# Editing a nanobody against a DUF7344 protein

The target was a DUF7344 domain-containing protein from Halobacteriales, an order of salt-loving archaea.

Target sequence: MDLDEVLRAISNRERRFALYYLRERGSSSVERLADVVGTWLAVEDGTAPVDVEERDRLFRALRETHLPELSELGLVDYDPGAGDVSLVPPCGVVDPLLETTAALEQARRVPPSAEAAAARNDDAL

Starting nanobody: QVQLQESGGGLVQAGGSLRLSCAASGSIEDADAITWYRQAPGKQREWVATMPLLMPSRYASSVEGRFTLSRDNAKNTVYLQMNSLKPEDTAVYYCNLWRSGKQYWGQGTQVTVSS

Backbone model:
């Protein structure tokens, strides 16, 4: 799998957050993955957790599009009959990329030195 | 079925602190998210903070830096520490737990911040 294919695969936010969860837990049901990823995406956006309708849309997107494509790329082992997915280890170039994108997601939410930055902003006003 | 009970609300002067508790009837360790909302009279319910599974907590911009989530898994309880309280924080505060595609709500606890 070449670098261009990896970058295209992880350019989708839903796939990145699905892969983040699988990196932490190794495996999941598709139902659990939809629940957790839906919540994580909402938190990342600074909003309330998604409702049941949006969670169900995410579940269908995972089952029908994301997980089959990630499986074709060899990033996950997906069993659609059982509704289970697991991360395929080791993944040399994908792990550093996902670690970097995960760090960038977190940095966008909470800037470095948030306490110091907040104090300076209050003083500047 | 999970039942949630908020407590710790009350009357406090501006600049003061208050700690809300949300006690669950079962384990909170694997909850997909635990969230605090608040609703002031005549306003829509407002998201305050979320403690998601396996990720750092996130706060609404209006409370960030002043409010802190924590938990005690042994007591199945989540806490919202509220510091530097302002009159604008006056509301009924609700605890919400997301698990297995379902939401569970507490009854709410009143927080009143006087000037």
């Amino acid at each position: 799998m070449d670098l261009d294919e990896v970058l295209r695969a992880i350019s989708n936010r839903e796939r990145r957050f699905a892969l983040y969860y699988l990196r932490e837990r190794g495996s999941s049901s598709v139902e659990r993955l939809a629940d957790v990823v839906g919540t994580w995406l909402a938190v990342e956006d600074g909003t309330a957790p998604v409702d049941v309708e949006e969670r169900d849309r995410l579940f269908r997107a995972l089952r029908e599009t994301h997980l089959p494509e990630l499986s074709e790329l060899g990033l996950v082992d997906y069993d659609p009959g059982a509704g289970d997915v697991s991360l395929v280890p080791p993944c040399g170039v994908v792990d550093p990329l996902l670690e970097t994108t995960a760090a960038l997601e977190q940095a966008r939410r909470v800037p470095p030195s948030a306490e110091a930055a907040a104090a300076r902003n209050d003083d500047a006003l | 079925q999970v039942q949630l009970q908020e407590s710790g609300g009350g009357l406090v002067q501006a600049g003061g602190s208050l700690r809300l508790s949300c006690a669950a009837s079962g384990s909170i360790e694997d909850a997909d998210a635990i969230t605090w909302y608040r609703q002031a009279p005549g306003k829509q319910r407002e998201w305050v903070a979320t403690m998601p599974l396996l990720m750092p907590s996130r706060y609404a911009s209006s409370v960030e830096g002043r409010f802190t989530l924590s938990r005690d898994n042994a007591k199945n309880t989540v806490y919202l520490q509220m510091n530097s309280l302002k009159p604008e924080d006056t509301a009924v505060y609700y605890c919400n737990l997301w698990r297995s595609g379902k939401q569970y709500w507490g009854q709410g606890t009143q927080v009143t911040v006087s000037s």

The site was largely helical, with target Y21, V36, W40 and V43 offering nonpolar surface among the charged E24, R25, R32, D35 and E44. Numbering is sequential along each chain, without an antibody scheme. All structures were computed, so every effect on binding is a prediction rather than a measurement.

## Trial 1: M55K

M55K in CDR2 left predicted affinity about the same. Lysine lay against target W40 as methionine had, plausibly through its long hydrocarbon stem. The pose shifted, trading some contacts for others, and the starting design remained the current lead.

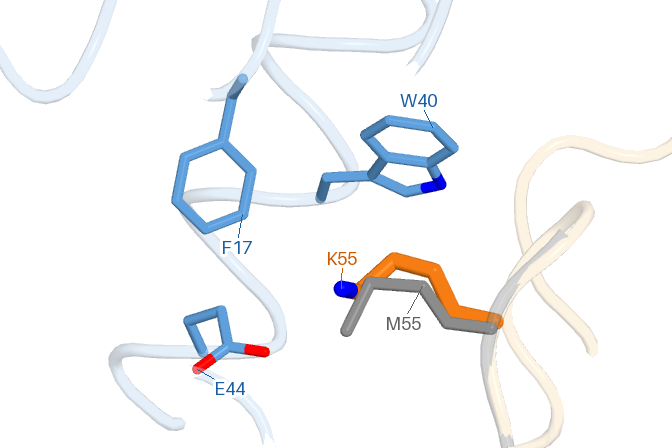
M55K near target F17, W40 and E44, with the old side chain gray, the new one orange and target residues blue. Only one of the repeated predictions is pictured each time, with dashes for its possible hydrogen bonds; the text goes by what most predictions agree on, which may be fewer bonds.

## Trial 2: P52I

The P52I variant was predicted to bind far worse. Isoleucine kept proline's contact with target V43 and added W40, so local packing did not explain the loss. The pose moved, and proline's rigid ring may have been shaping CDR2.

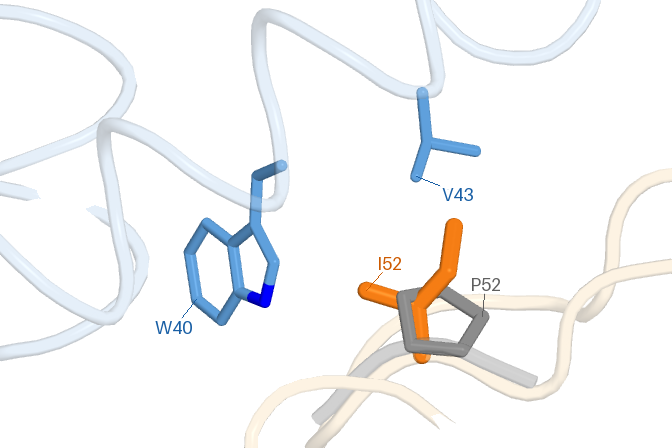
P52I beside target W40 and V43.

## Trial 3: L53R and S100T

L53R in CDR2 with S100T in CDR3 was expected to reduce affinity greatly. Binder L53 had made a backbone hydrogen bond to target W40, while binder S100 only grazed target D35. The variant could not be placed reliably, leaving its contacts unknown.

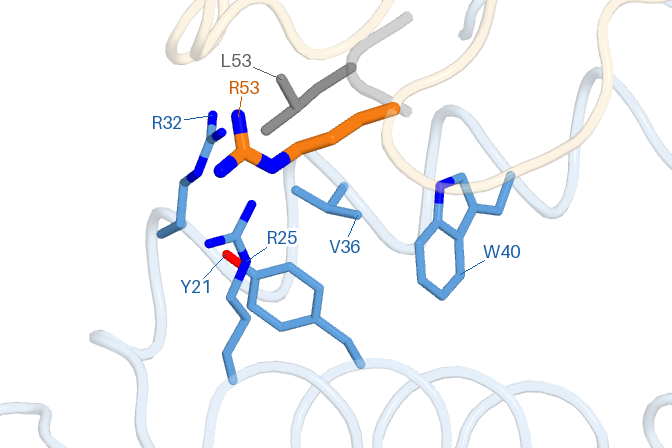
L53R with target Y21, R25, R32, V36 and W40.

## Trial 4: L54F and S100K

Predicted affinity was lower with L54F and S100K. In CDR2, phenylalanine met the same target residues as leucine: Y21, E24, R25 and W40. Lysine, like serine, hardly reached target D35. The pose shifted, separating binder R58 from target G46.

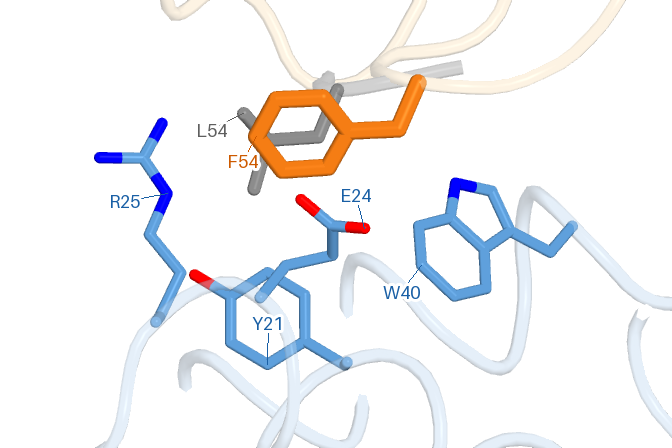
L54F among target Y21, E24, R25 and W40.

## Trial 5: L53K

L53K alone gave a much lower predicted affinity. No dependable pose emerged, so the fate of the backbone bond to target W40 was unclear. Both lysine and arginine may have suffered from bringing positive charge near target R25 and R32.

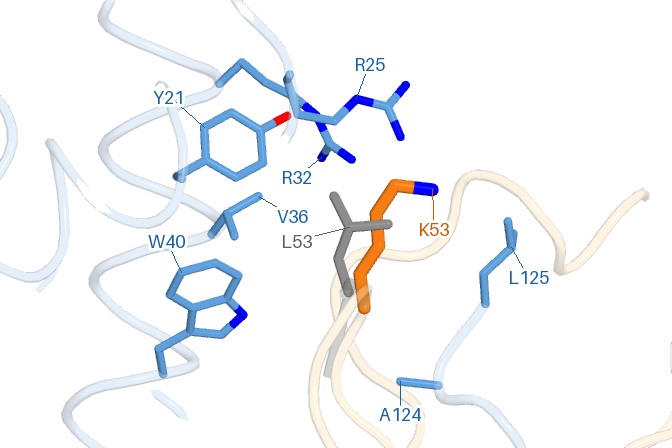
L53K with target Y21, R25, R32, V36 and W40.

## Trial 6: L54F

With L54F alone, the nanobody was predicted to bind worse. The ring retained leucine's partners, but the pose changed, and binder W47 and R58 left target G46. A larger, flatter side chain may have fitted this patch less comfortably.

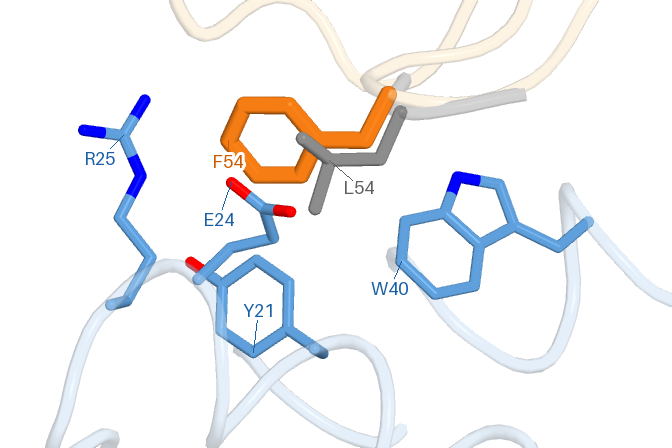
L54F against target Y21, E24, R25 and W40.

## Trial 7: M55R and R58K

The CDR2 pair M55R and R58K was expected to enhance affinity and became the current lead. Binder R55 preserved the packing against target W40 and added a salt bridge to target E44, despite approaching the positive target R109. Binder K58 kept the hydrogen bond and packing with target V43, lost those with E44 and G46, and no longer crowded R109. The new bridge plausibly helped, but neither edit was tried alone.

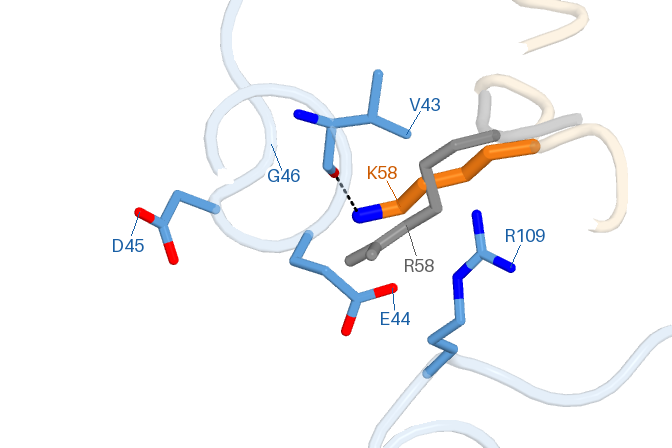
R58K near target V43, E44, G46 and R109.

## Trial 8: D30Y and W98F

D30Y in CDR1 with W98F in CDR3 lowered predicted affinity. Aspartate had formed a salt bridge with target R25 and a backbone hydrogen bond with target R32, whereas neutral tyrosine merely brushed the latter. Phenylalanine kept tryptophan's contact with target V50 but lost P49. The missing charge pair was a likely cost.

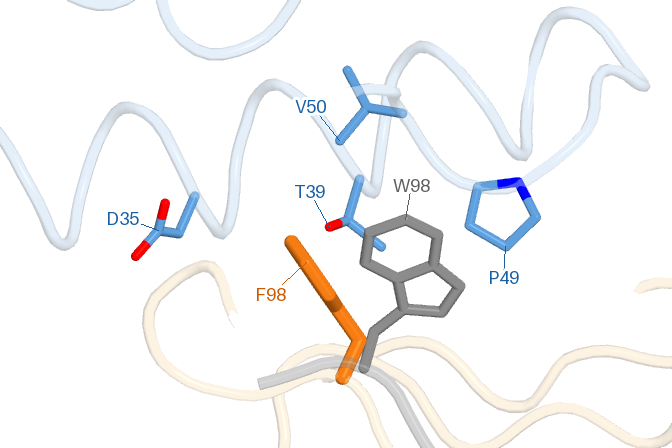
W98F with target D35, T39, P49 and V50.

## Trial 9: L54N and S100R

The design carrying L54N and S100R was predicted to bind much worse. Polar asparagine gave up leucine's packing, leaving only a glancing contact with target E24. Arginine, like serine, scarcely met target D35, so the lost nonpolar packing seemed the likelier cause.

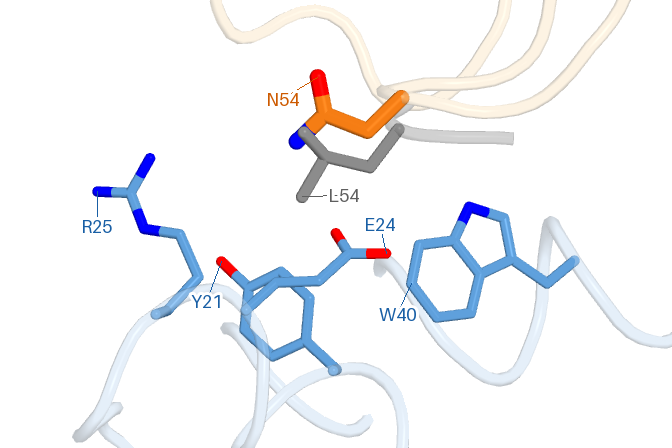
L54N among target Y21, E24, R25 and W40.

## Trial 10: D32E

Predicted affinity was higher with D32E in CDR1, which joined the current lead. Glutamate kept the salt bridge to target R32, gained packing against target R32, D35 and V36, and made a backbone hydrogen bond to target T39. Its extra methylene apparently improved the fit, although the negative target D35 remained close.

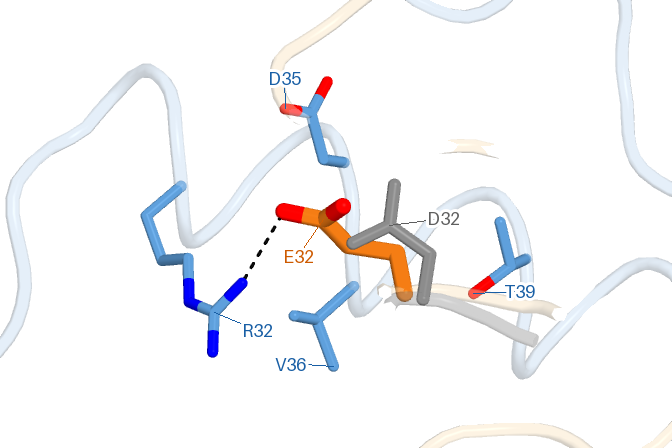
D32E beside target R32, D35, V36 and T39.

## Trial 11: L54E and G101L

L54E with G101L was expected to reduce affinity sharply. Glutamate formed a salt bridge with target R25, but sat near the like-charged E24 and abandoned the aromatic Y21 and W40. In CDR3, leucine replaced glycine's backbone bond to target D35 with packing against target R55. The new bridge apparently could not offset these losses.

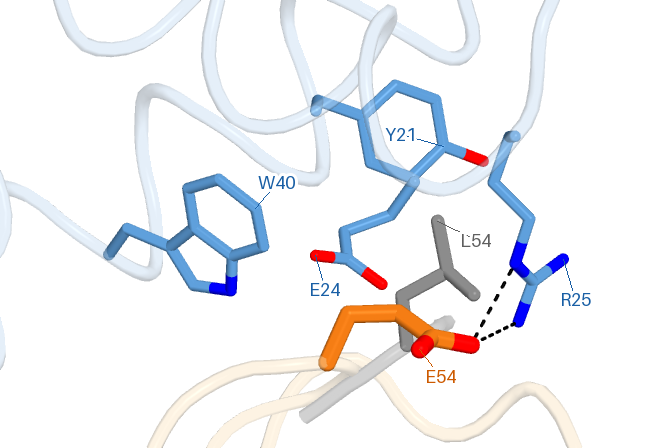
L54E among target Y21, E24, R25 and W40.

## Trial 12: G101R

The G101R variant was predicted to bind about as well as the current lead and was not kept. Arginine lost the backbone bond to target D35 and formed a salt bridge with target D56, while resting against the positive target R55. These effects may have cancelled.

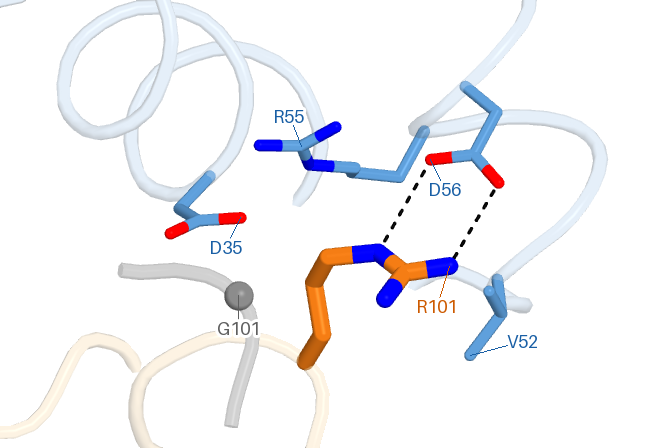
G101R near target D35, V52, R55 and D56.

## Trial 13: G101A

G101A left predicted affinity essentially unchanged, and the current lead stood. Alanine only skimmed target D35, V52 and R55, suggesting that glycine's backbone bond to D35 had contributed little.

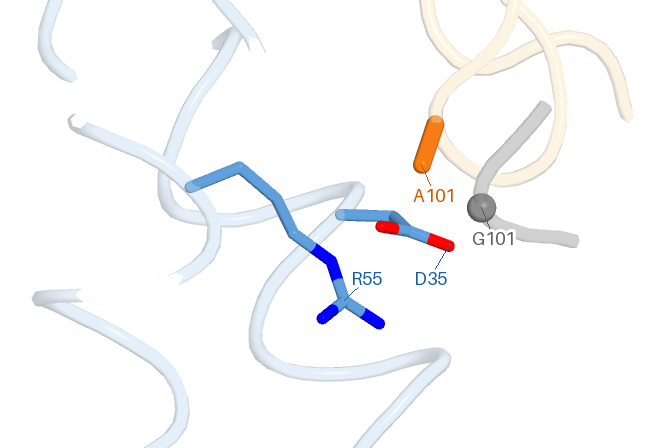
G101A beside target D35 and R55.

## Trial 14: W98V and Q103E

With W98V and Q103E in CDR3, the nanobody was predicted to bind better, and both edits entered the current lead. Tryptophan had touched target V50, D51, V52 and R55; in a shifted pose, the smaller valine met target P49 and V50. Glutamine had lacked a steady partner, whereas glutamate lay against target V50 and formed a salt bridge with target R120. Either edit, or both, could have supplied the gain.

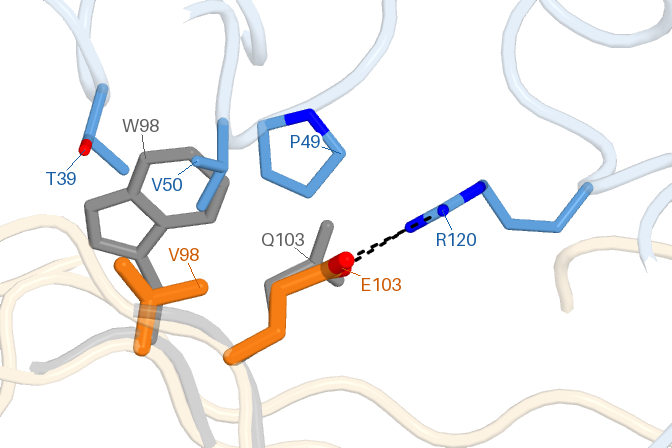
W98V and Q103E with target T39, P49, V50 and R120.

## Trial 15: E32R and R55K

Predicted affinity was far lower with E32R and R55K, and the pose was too uncertain to read. Binder E32 had paired with target R32, and binder R55 with target E44. Reversing the charge at binder position 32 probably turned attraction into repulsion, though the lysine could also have mattered.

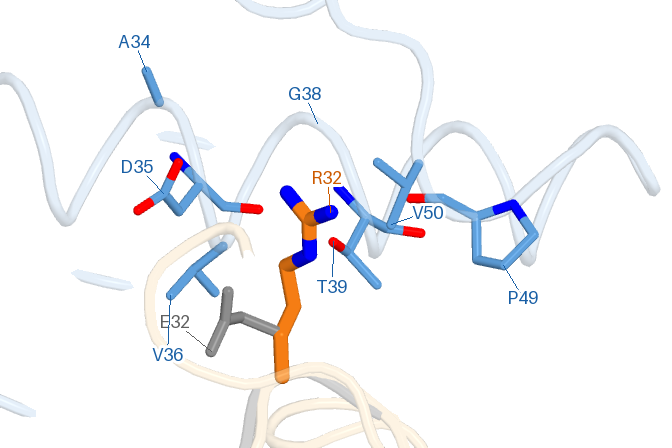
E32R with target D35, V36, T39, P49 and V50.

## Trial 16: T50W and L54M

Together, T50W and L54M in CDR2 were expected to reduce affinity. Tryptophan kept threonine's contact with target V43 and added G46 and T47, while methionine retained all of leucine's partners. The pose shifted, but the contacts did not explain the decline.

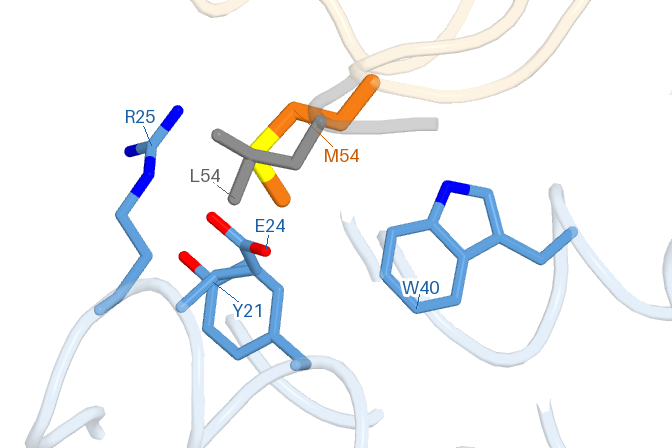
L54M among target Y21, E24, R25 and W40.

## Trial 17: E32T and G101S

The E32T and G101S variant was predicted to bind worse. Threonine still touched target D35 and V36 but lost the salt bridge to target R32. Serine hydrogen-bonded to target D35, which glycine had only grazed in the current lead. Binder R55 also parted from target E44 as the pose moved, so lost charge pairs may have outweighed the new bonds.

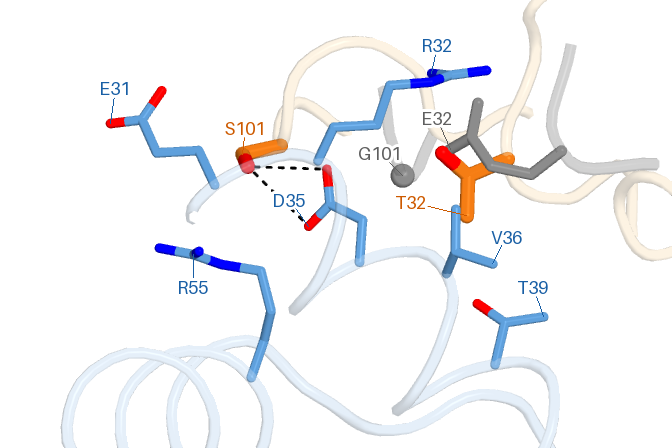
E32T and G101S near target R32, D35, V36, T39 and R55.

## The final design

The best design came from trial 14 and carried D32E, M55R, R58K, W98V and Q103E. It was predicted to bind far better than the start, with a confidently modelled interface.

Final nanobody: QVQLQESGGGLVQAGGSLRLSCAASGSIEDAEAITWYRQAPGKQREWVATMPLLRPSKYASSVEGRFTLSRDNAKNTVYLQMNSLKPEDTAVYYCNLVRSGKEYWGQGTQVTVSS

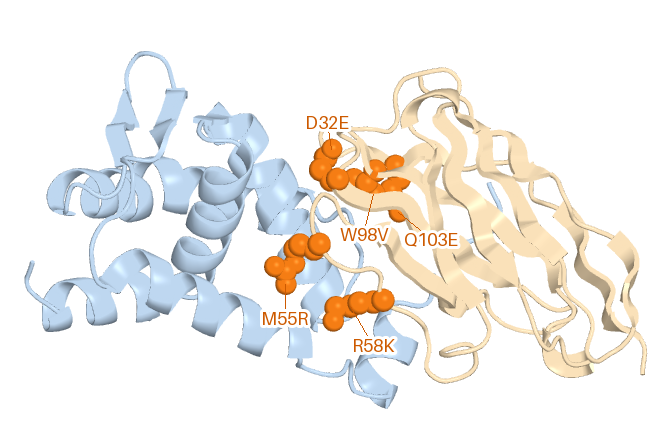
The final complex, with the target pale blue, the binder pale orange and side chains that differ from the start as orange spheres.

## What this target wants from a binder

The predictions favored an aliphatic CDR2 core, with binder L53 against target V36 and binder L54 against target Y21, E24, R25 and W40, and with proline retained at binder position 52. Around that core they favored complementary charges: acidic binder D30, E32 and E103 facing target R25, R32 and R120 respectively, and basic binder R55 and K58 facing target E44. Valine at binder position 98 suited target P49 and V50 when paired with Q103E, while binder position 101 tolerated alanine or arginine without gain.

The predictions argued against positive charge at binder position 53, isoleucine at 52 and phenylalanine at 54. Combined edits also cautioned against polar residues at 54 and against removing the acids at 30 or 32. Additional contacts alone did not ensure higher predicted affinity.